# Reshaping a nanobody against pseudouridine synthase D

Our target was ribosomal large subunit pseudouridine synthase D from Enterobacteriaceae, an enzyme that converts particular uridines in ribosomal RNA to pseudouridine. We looked at one portion of the protein, and the site on it consisted mostly of strands and their neighboring loops.

The target sequence: MAQRVQLTATISENQLGQRLDQALAEMFPDYSRSRIKEWILNQRVLVNGQLCDKPKEKVLGGEQVAIDAEIDEEIRFEAQDIPLDIVYEDDDILVINKPRDLVCASGRR

The starting nanobody: QVQLQESGGGLVQAGGSLRLSCAASGSISSDSFRGWYRQAPGKQREFVAISAVTATNYAGSVKGRFTISRDNAKNTVYLQMNSLEPEDTAVYYCNVFMNGRQYWGQGTQVTVSA

Computed backbone of the complex, before any changes:
Amino acid sequence: MAQRVQLTATISENQLGQRLDQALAEMFPDYSRSRIKEWILNQRVLVNGQLCDKPKEKVLGGEQVAIDAEIDEEIRFEAQDIPLDIVYEDDDILVINKPRDLVCASGRR
Amino acid sequence: QVQLQESGGGLVQAGGSLRLSCAASGSISSDSFRGWYRQAPGKQREFVAISAVTATNYAGSVKGRFTISRDNAKNTVYLQMNSLEPEDTAVYYCNVFMNGRQYWGQGTQVTVSA
Repeated sequence: MAQRVQLTATISENQLGQRLDQALAEMFPDYSRSRIKEWILNQRVLVNGQLCDKPKEKVLGGEQVAIDAEIDEEIRFEAQDIPLDIVYEDDDILVINKPRDLVCASGRR
Repeated sequence: QVQLQESGGGLVQAGGSLRLSCAASGSISSDSFRGWYRQAPGKQREFVAISAVTATNYAGSVKGRFTISRDNAKNTVYLQMNSLEPEDTAVYYCNVFMNGRQYWGQGTQVTVSA
């Protein structure tokens, strides 16, 4: 099931000059910088009431931020929670031992 | 489509109070962000208050004086403004943010005289 994520805070004056994605990742440490960047790019983030889709945009401090996003548990499951037993890996091929039920998770694409 | 209409603005003396209302037509999810922004003459629009289901946030300049609230049954968000100061003079705009989209009202004028 998807989890709804709703976050709001004010960017600290101590973060002046940081990239937006860096500043938000520091403010919301439960979420990775990559996930924060994805939310910005997908227009899930307001800065001072304006949608921002530029993760590299520099912050000034004092901006109000609102994030309205979702976490798909199947995506998180793949990324986080199954230890992979790597059997073989090179630049072109990865072979792993994994549970058969990962094969049945077809809704990703 | 969501349409927002603000009301409750007007002229008030410093120290006074006003309550703004923002009525929504159309479907608003109960867990949308709802907010208030304002724009004074010659300034950029600035954040005032925002409410989600479990969280609120206020601009530092209004914290302790303004209170955002919502009535989901009436599709309405409110801003109670107490201890008004001349610096609060602005057009106040209602905002809804949901599903990657923003919706704005047309604004209501608040004027605080010294």

Residues are numbered sequentially along each chain, not by an antibody scheme. Every structure here was predicted, and every outcome was judged from a computed interface, with no assay behind it.

Let's take a quick tour of the starting complex. In the binder's CDR1, D31 formed a salt bridge with target R4, and F33 lay across target Q6, T8, A66, I67 and D68. From CDR2, A52 rested on target Q6 and N57 hydrogen-bonded to target T10. In CDR3, F97 sat against target R44, L46, L51, A66 and D68, while N99 and Q102 made hydrogen bonds to target D68 and G49, respectively. Framework residues Y37 and F47 reached target G49 and Q64.

Each round tested a mutation on the parent, meaning the best design up to that point.

## 1. M98->W

We began in CDR3 with M98->W, and predicted affinity increased. The methionine had only grazed target D68, whereas the tryptophan settled against target R4. An indole ring offers an arginine a broad, electron-rich face, which may explain the benefit.

There was some give and take nearby: binder N99 gained a hydrogen bond to target R44, and binder D31 lost its salt bridge with target R4. The exchange came out ahead, and W98 was carried forward.

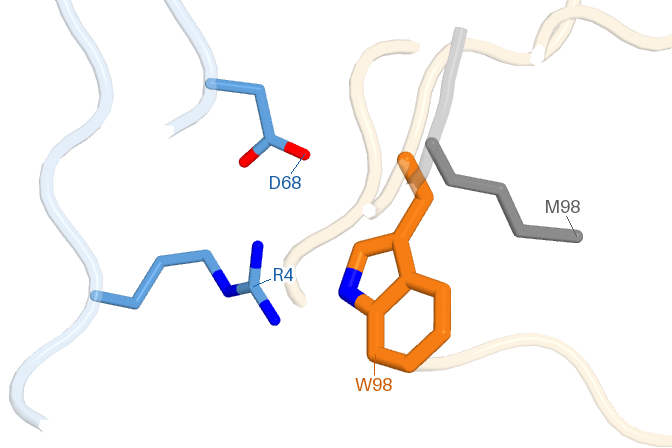
M98->W beside target R4 and D68, with the old side chain in gray, the new one in orange and the target's residues in blue. The close-ups each come from a single predicted structure, whose polar contacts are dashed; the discussion ignores those that don't recur across predictions.

## 2. F33->H

With F33->H in CDR1, the modelled interface deteriorated. In the parent, phenylalanine lay on target Q6, A66, I67 and D68. Histidine stayed on Q6 and A66 and hydrogen-bonded to the backbone of I67, but it no longer packed against I67 or D68. The new bond apparently could not make up for a smaller, more polar ring covering less of the strands. We kept the phenylalanine.

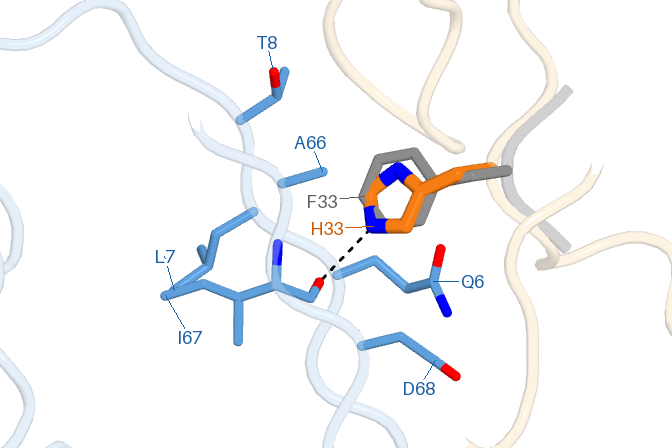
F33->H with target Q6, L7, T8, A66, I67 and D68.

## 3. F97->L

Back in CDR3, F97->L decreased predicted affinity sharply. Phenylalanine had spanned target L46, L51 and A66, a hydrophobic patch, along with R44 and D68. The leucine variant could not be placed on the target with confidence, so we had no new contacts to interpret. A reasonable inference is that the patch needed the size and flat shape of the phenyl ring, and that hydrophobicity alone was insufficient. F97 stayed.

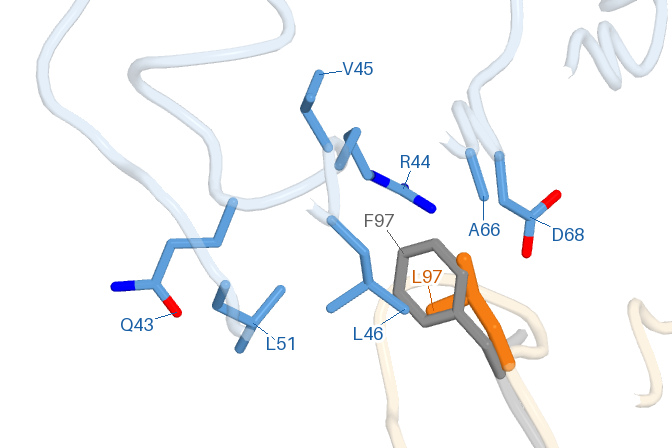
F97->L with target Q43, R44, V45, L46, L51, A66 and D68.

## 4. F33->Y

The CDR1 mutation F33->Y left predicted affinity essentially unchanged. Tyrosine preserved the packing on target Q6, A66, I67 and D68, and added hydrogen bonds to the backbone of target L7 and I67.

Why did those bonds bring no gain? Polar groups must give up water to pair with each other, and perhaps that cost canceled the reward. The parent remained as it was.

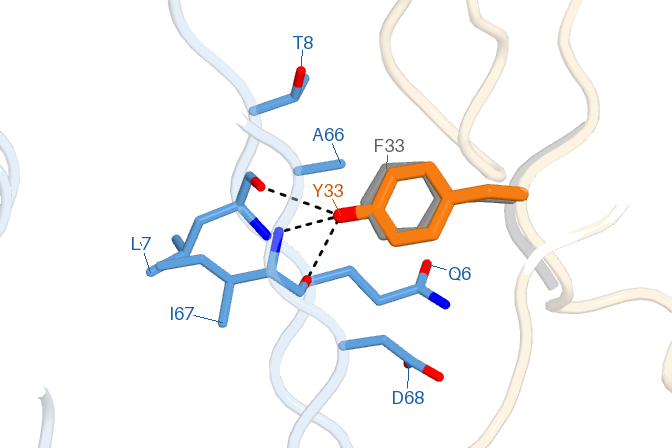
F33->Y with target Q6, L7, T8, A66, I67 and D68.

## 5. A55->V

Moving to CDR2, we came to A55->V, which improved the modelled interface. Alanine had scarcely reached target T8, and valine made real contact with it. Threonine carries a methyl group, so a compact, branched hydrocarbon was a plausible partner for closing that gap. Although binder F33 lost its packing on target I67, the design ranked higher, and V55 joined W98 in the parent.

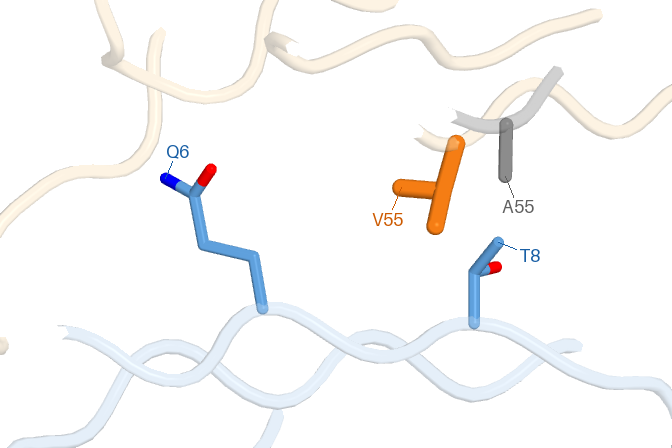
A55->V with target Q6 and T8.

## 6. F33->L

For F33->L in CDR1, predicted affinity held about level. Leucine kept the phenylalanine's contacts with target Q6 and D68 but gave up A66.

Meanwhile, CDR2 rearranged its contacts. Binder I50 and N57 came to rest on target T8, and binder V53 made a backbone hydrogen bond to target Q6. In exchange, binder V55 left T8 and binder N57 lost its bond to target T10. These gains and losses may have balanced, so the tie did not show that leucine was equivalent to phenylalanine. We did not adopt it.

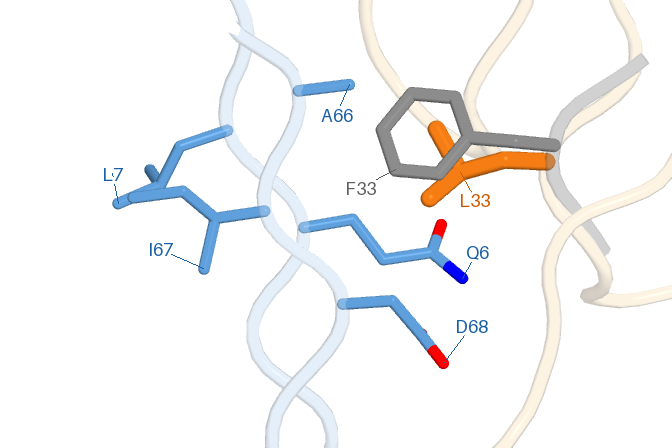
F33->L with target Q6, L7, A66, I67 and D68.

## 7. I50->A

The modelled interface deteriorated with I50->A in CDR2. Isoleucine had only light contact with target T8, Q64 and A66, and alanine retained a faint touch on the first two. Binder F33 shifted onto target L7 and T8 and away from D68, while binder V53 gained a backbone hydrogen bond to target Q6.

The direct contacts explained little here. Possibly the isoleucine filled space that helped hold F33 in position. It remained in the parent.

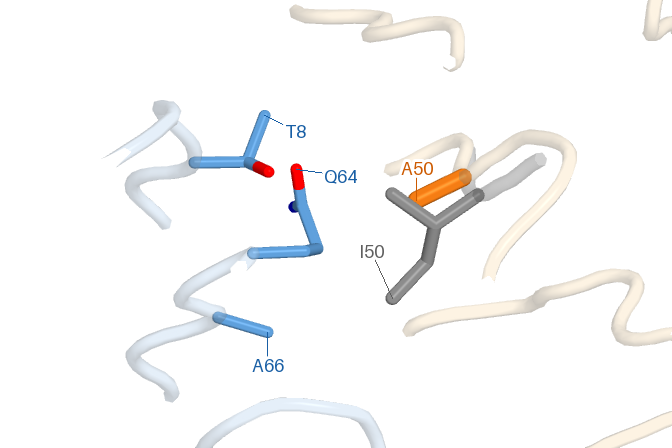
I50->A with target T8, Q64 and A66.

## 8. F33->Q

F33->Q, in CDR1, brought a large decrease in predicted affinity. Of the phenylalanine's packing on target Q6, A66 and D68, glutamine retained only Q6. It hydrogen-bonded to the backbone of target I67, and binder I50 moved against target T8, but the design still fell far short and was dropped.

Notice that histidine, tyrosine and glutamine all found that same backbone, yet only tyrosine, which also preserved the packing, matched its parent. Nonpolar coverage seemed to matter more here than hydrogen bonding.

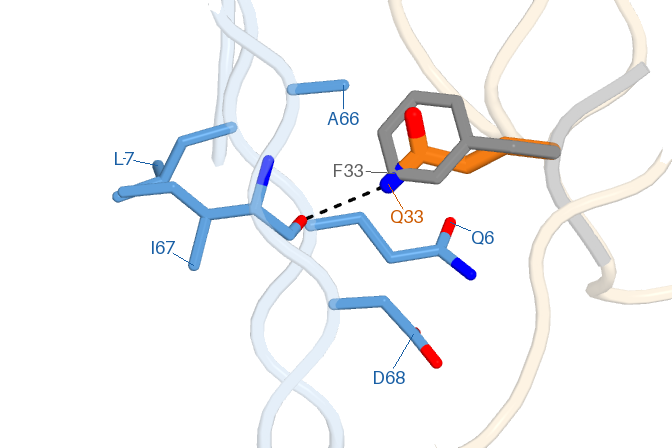
F33->Q with target Q6, L7, A66, I67 and D68.

## 9. Q102->S

After Q102->S in CDR3, predicted affinity decreased. Glutamine had lain along target L46 and L51 while hydrogen-bonding to the backbone of target G49. Serine kept only the contact with L51. Binder Y37 and W104 picked up target N48 and G49, respectively, without restoring the loss.

Both residues are polar, so the likely issue was reach: glutamine could cover the leucines and still deliver its amide to the loop. We stayed with Q102.

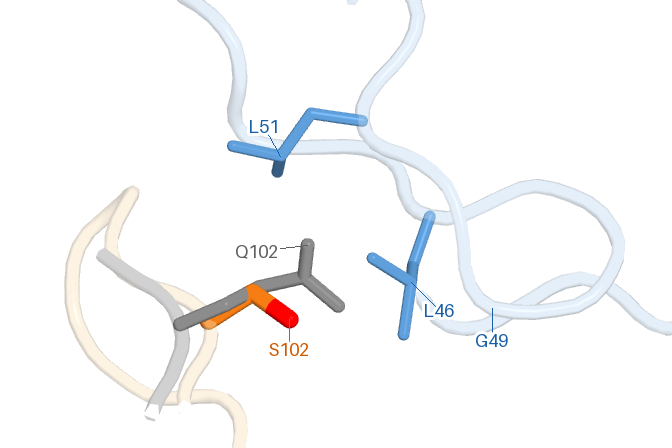
Q102->S with target L46, G49 and L51.

## 10. V55->R

The CDR2 mutation V55->R made the modelled interface deteriorate severely. Where valine had fitted against target T8, arginine merely brushed it, and binder F33 moved into contact with that threonine.

The lost packing alone hardly explained so large a fall, since alanine had also made little contact. A long, charged side chain with no acidic partner may have been an added burden. Valine was retained.

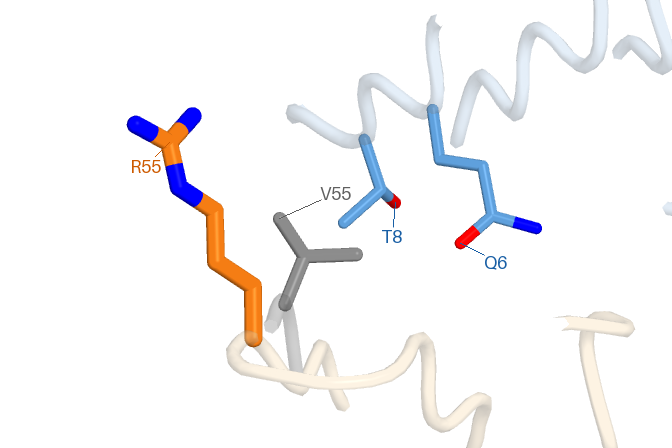
V55->R with target Q6 and T8.

## 11. F97->W

With F97->W in CDR3, predicted affinity decreased steeply. Yet tryptophan kept the phenylalanine's contacts with target R44, V45, L46, L51 and D68, and extended to A66 and I67.

So the contacts did not account for this result, and touching more of the target was no guarantee of fitting it better. Since leucine had also fared very poorly, the space seemed closely matched to phenylalanine, which stayed in place.

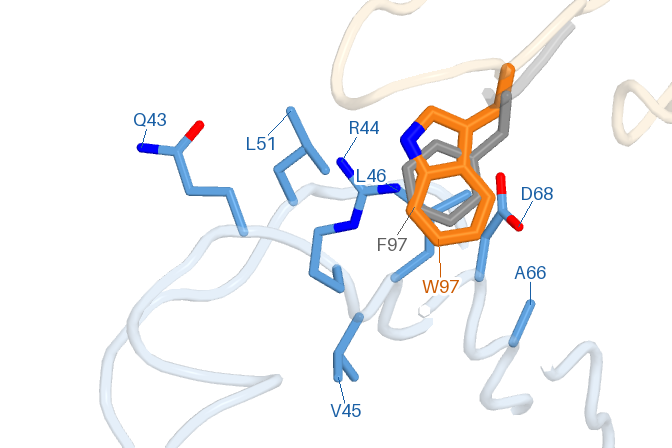
F97->W with target Q43, R44, V45, L46, L51, A66 and D68.

## 12. G100->Y

G100->Y, also in CDR3, produced a large deterioration in the modelled interface. Glycine had sat at the fringe of target Q43, R44 and L51, and tyrosine packed against R44.

An aromatic ring had met an arginine in the first round too, but that pairing was evidently no general recipe. The new contact did not explain the decline, though a bulky ring may have been hard for this part of the loop to accommodate. The mutation was discarded.

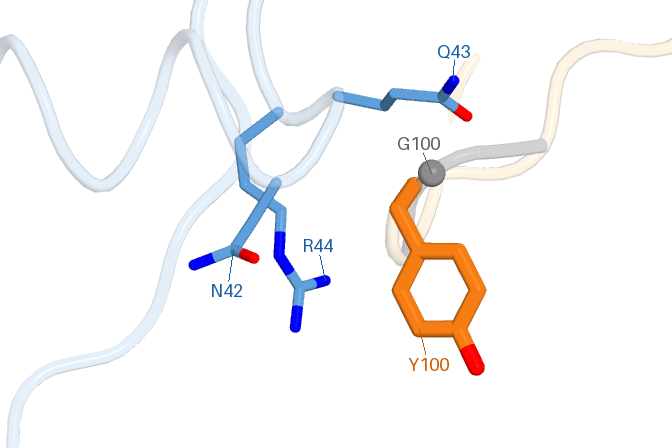
G100->Y with target N42, Q43 and R44.

## 13. A52->Y

In CDR2, A52->Y decreased predicted affinity drastically. Alanine had been in slight contact with target Q6, and with tyrosine there was no reliable model of how the two proteins met. A light contact need not mean spare room: the binder may have approached the strand too closely here to admit a ring. The parent kept its alanine.

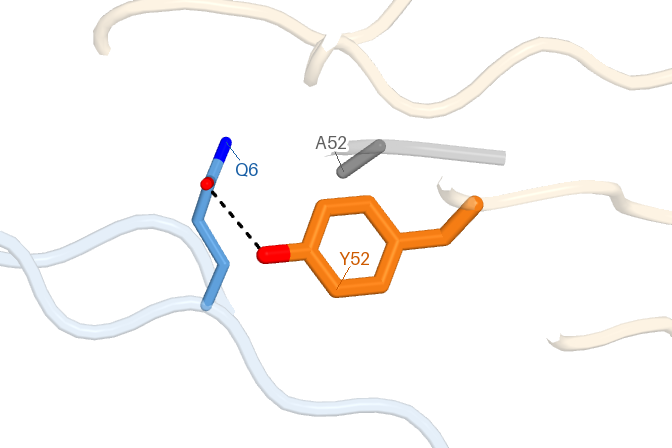
A52->Y with target Q6.

## 14. A52->S

At the same position, A52->S made no appreciable difference to the modelled interface. Serine turned alanine's glancing contact with target Q6 into a hydrogen bond, while binder N57 lost its bond to target T10. One may have offset the other. Taken with the tyrosine result, this suggested room for a small side chain, polar or not. We continued with A52.

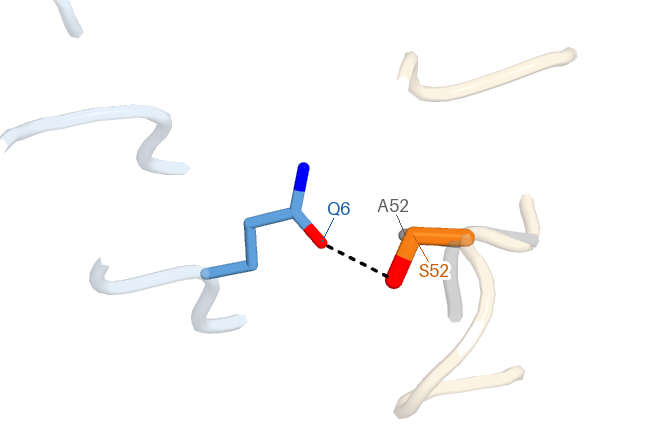
A52->S with target Q6, the old binder laid onto the new pose.

## 15. N99->W

Predicted affinity decreased with N99->W in CDR3. The backbone hydrogen bond to target D68 survived, and tryptophan spread over target R4, R44, A69 and E70. However, binder W98 lost its packing on R4, and binder D31 regained its salt bridge with that arginine.

This reversed the exchange we saw in the first round, suggesting that the neighboring tryptophans competed for R4 and that the parent's arrangement was the more favorable. N99 was kept.

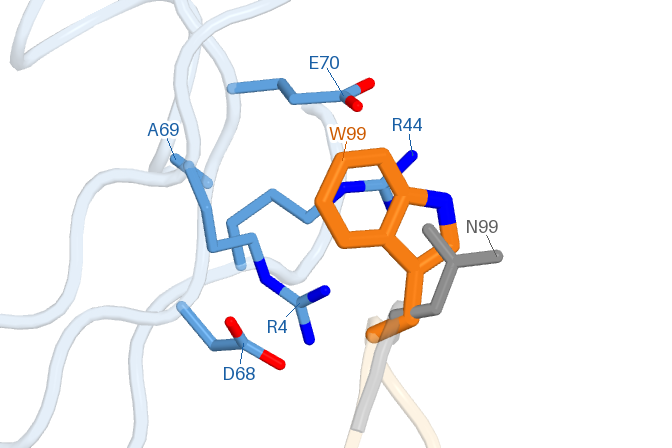
N99->W with target R4, R44, D68, A69 and E70.

## 16. G100->D

The CDR3 mutation G100->D increased predicted affinity. Glycine had only skimmed target Q43, R44 and L51, but aspartate rested against Q43 and formed a salt bridge with R44. Next door, binder N99 gained a hydrogen bond to target R4 and packing on R44.

Unlike tyrosine, aspartate offered a complementary charge on a short side chain, which probably suited this close approach to the arginine. The new parent carried W98, V55 and D100.

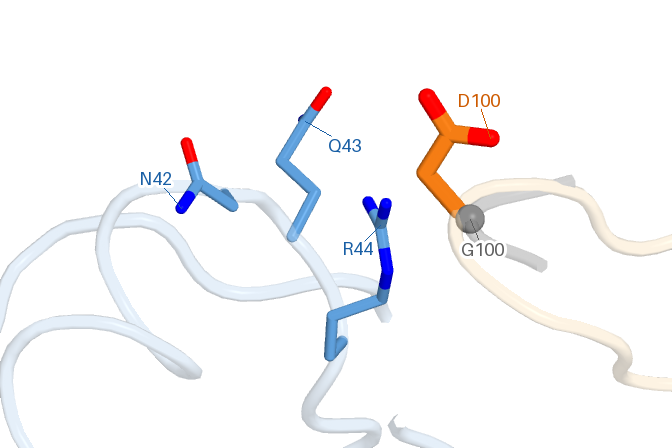
G100->D with target N42, Q43 and R44.

## 17. D100->E

With D100->E at that CDR3 position, the modelled interface deteriorated dramatically. The salt bridge with target R44 and the packing on Q43 both disappeared, leaving glutamate in loose contact with target N42, Q43, R44 and L51. Binder N99 gained a hydrogen bond to R44, to little avail.

The charge was identical, so the extra methylene probably put the carboxylate out of position. We held on to aspartate.

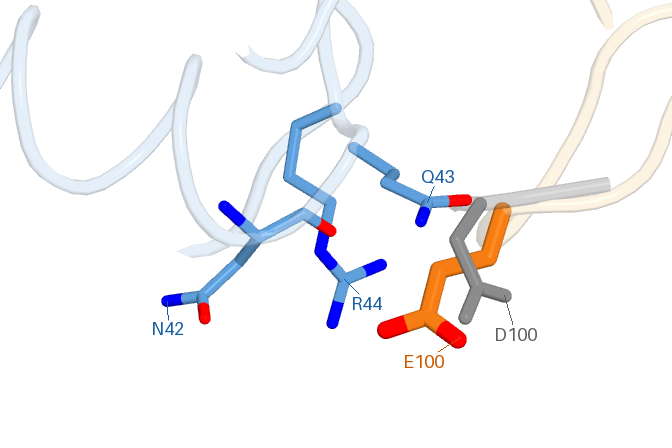
D100->E with target N42, Q43 and R44.

## 18. F33->L

F33->L returned in CDR1, now on a parent containing D100, and predicted affinity decreased. As before, leucine stayed on target Q6 and D68 but lost A66, and binder V55 came away from target T8. This time binder F97 also lost target A66, and no compensating CDR2 contacts appeared.

That may be why a mutation that had been neutral on one parent was costly on another. F33 remained.

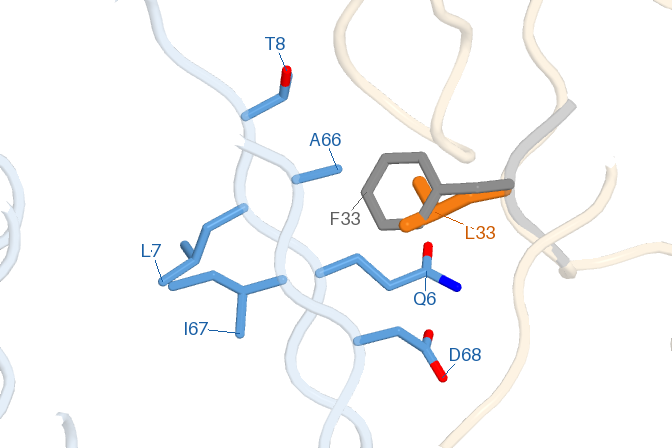
F33->L with target Q6, L7, T8, A66, I67 and D68.

## What this target wants from a binder

The best design came from round 16 and carried A55->V + M98->W + G100->D. Its modelled interface was confident and greatly improved over the starting one.

The final nanobody: QVQLQESGGGLVQAGGSLRLSCAASGSISSDSFRGWYRQAPGKQREFVAISAVTVTNYAGSVKGRFTISRDNAKNTVYLQMNSLEPEDTAVYYCNVFWNDRQYWGQGTQVTVSA

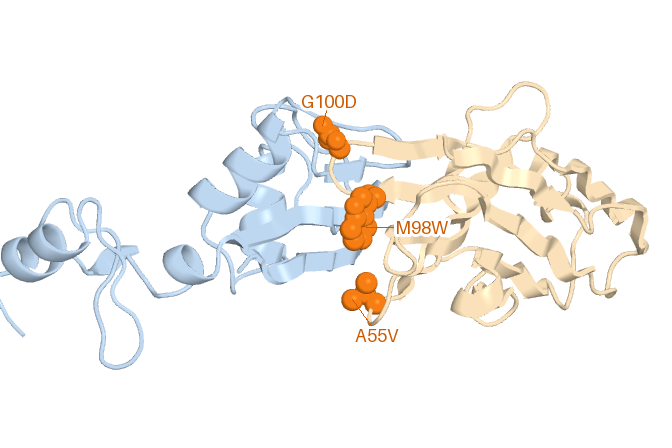
The whole final complex, with the target in pale blue, the binder in pale orange and the side chains that differ from the start as orange spheres.

The predictions favored an interface built around the binder's phenylalanines. F97 covered the patch around target V45, L46, L51 and A66, and neither a smaller nor a larger hydrophobic residue could replace it. F33 lay across target Q6, A66 and D68. Tyrosine was tolerated there, leucine depended on the parent, and histidine and glutamine were unfavorable.

Around that core, the models favored a distinct partner for each of target R4 and R44: binder W98 against the first, and the short acid D100 against the second, with N99 between them contacting both. Binder Q102 supplied the length to reach the backbone of target G49. In CDR2, the preference was for compact valine at 55 against target T8, a small residue at 52 beside target Q6, and isoleucine over alanine at 50.

The predictions argued against bulky rings at binder positions 52, 99 and 100, arginine at 55, glutamate at 100, and trading nonpolar coverage for a hydrogen bond at 33. Throughout, they favored side chains of the appropriate length and shape over those that simply touched more of the target.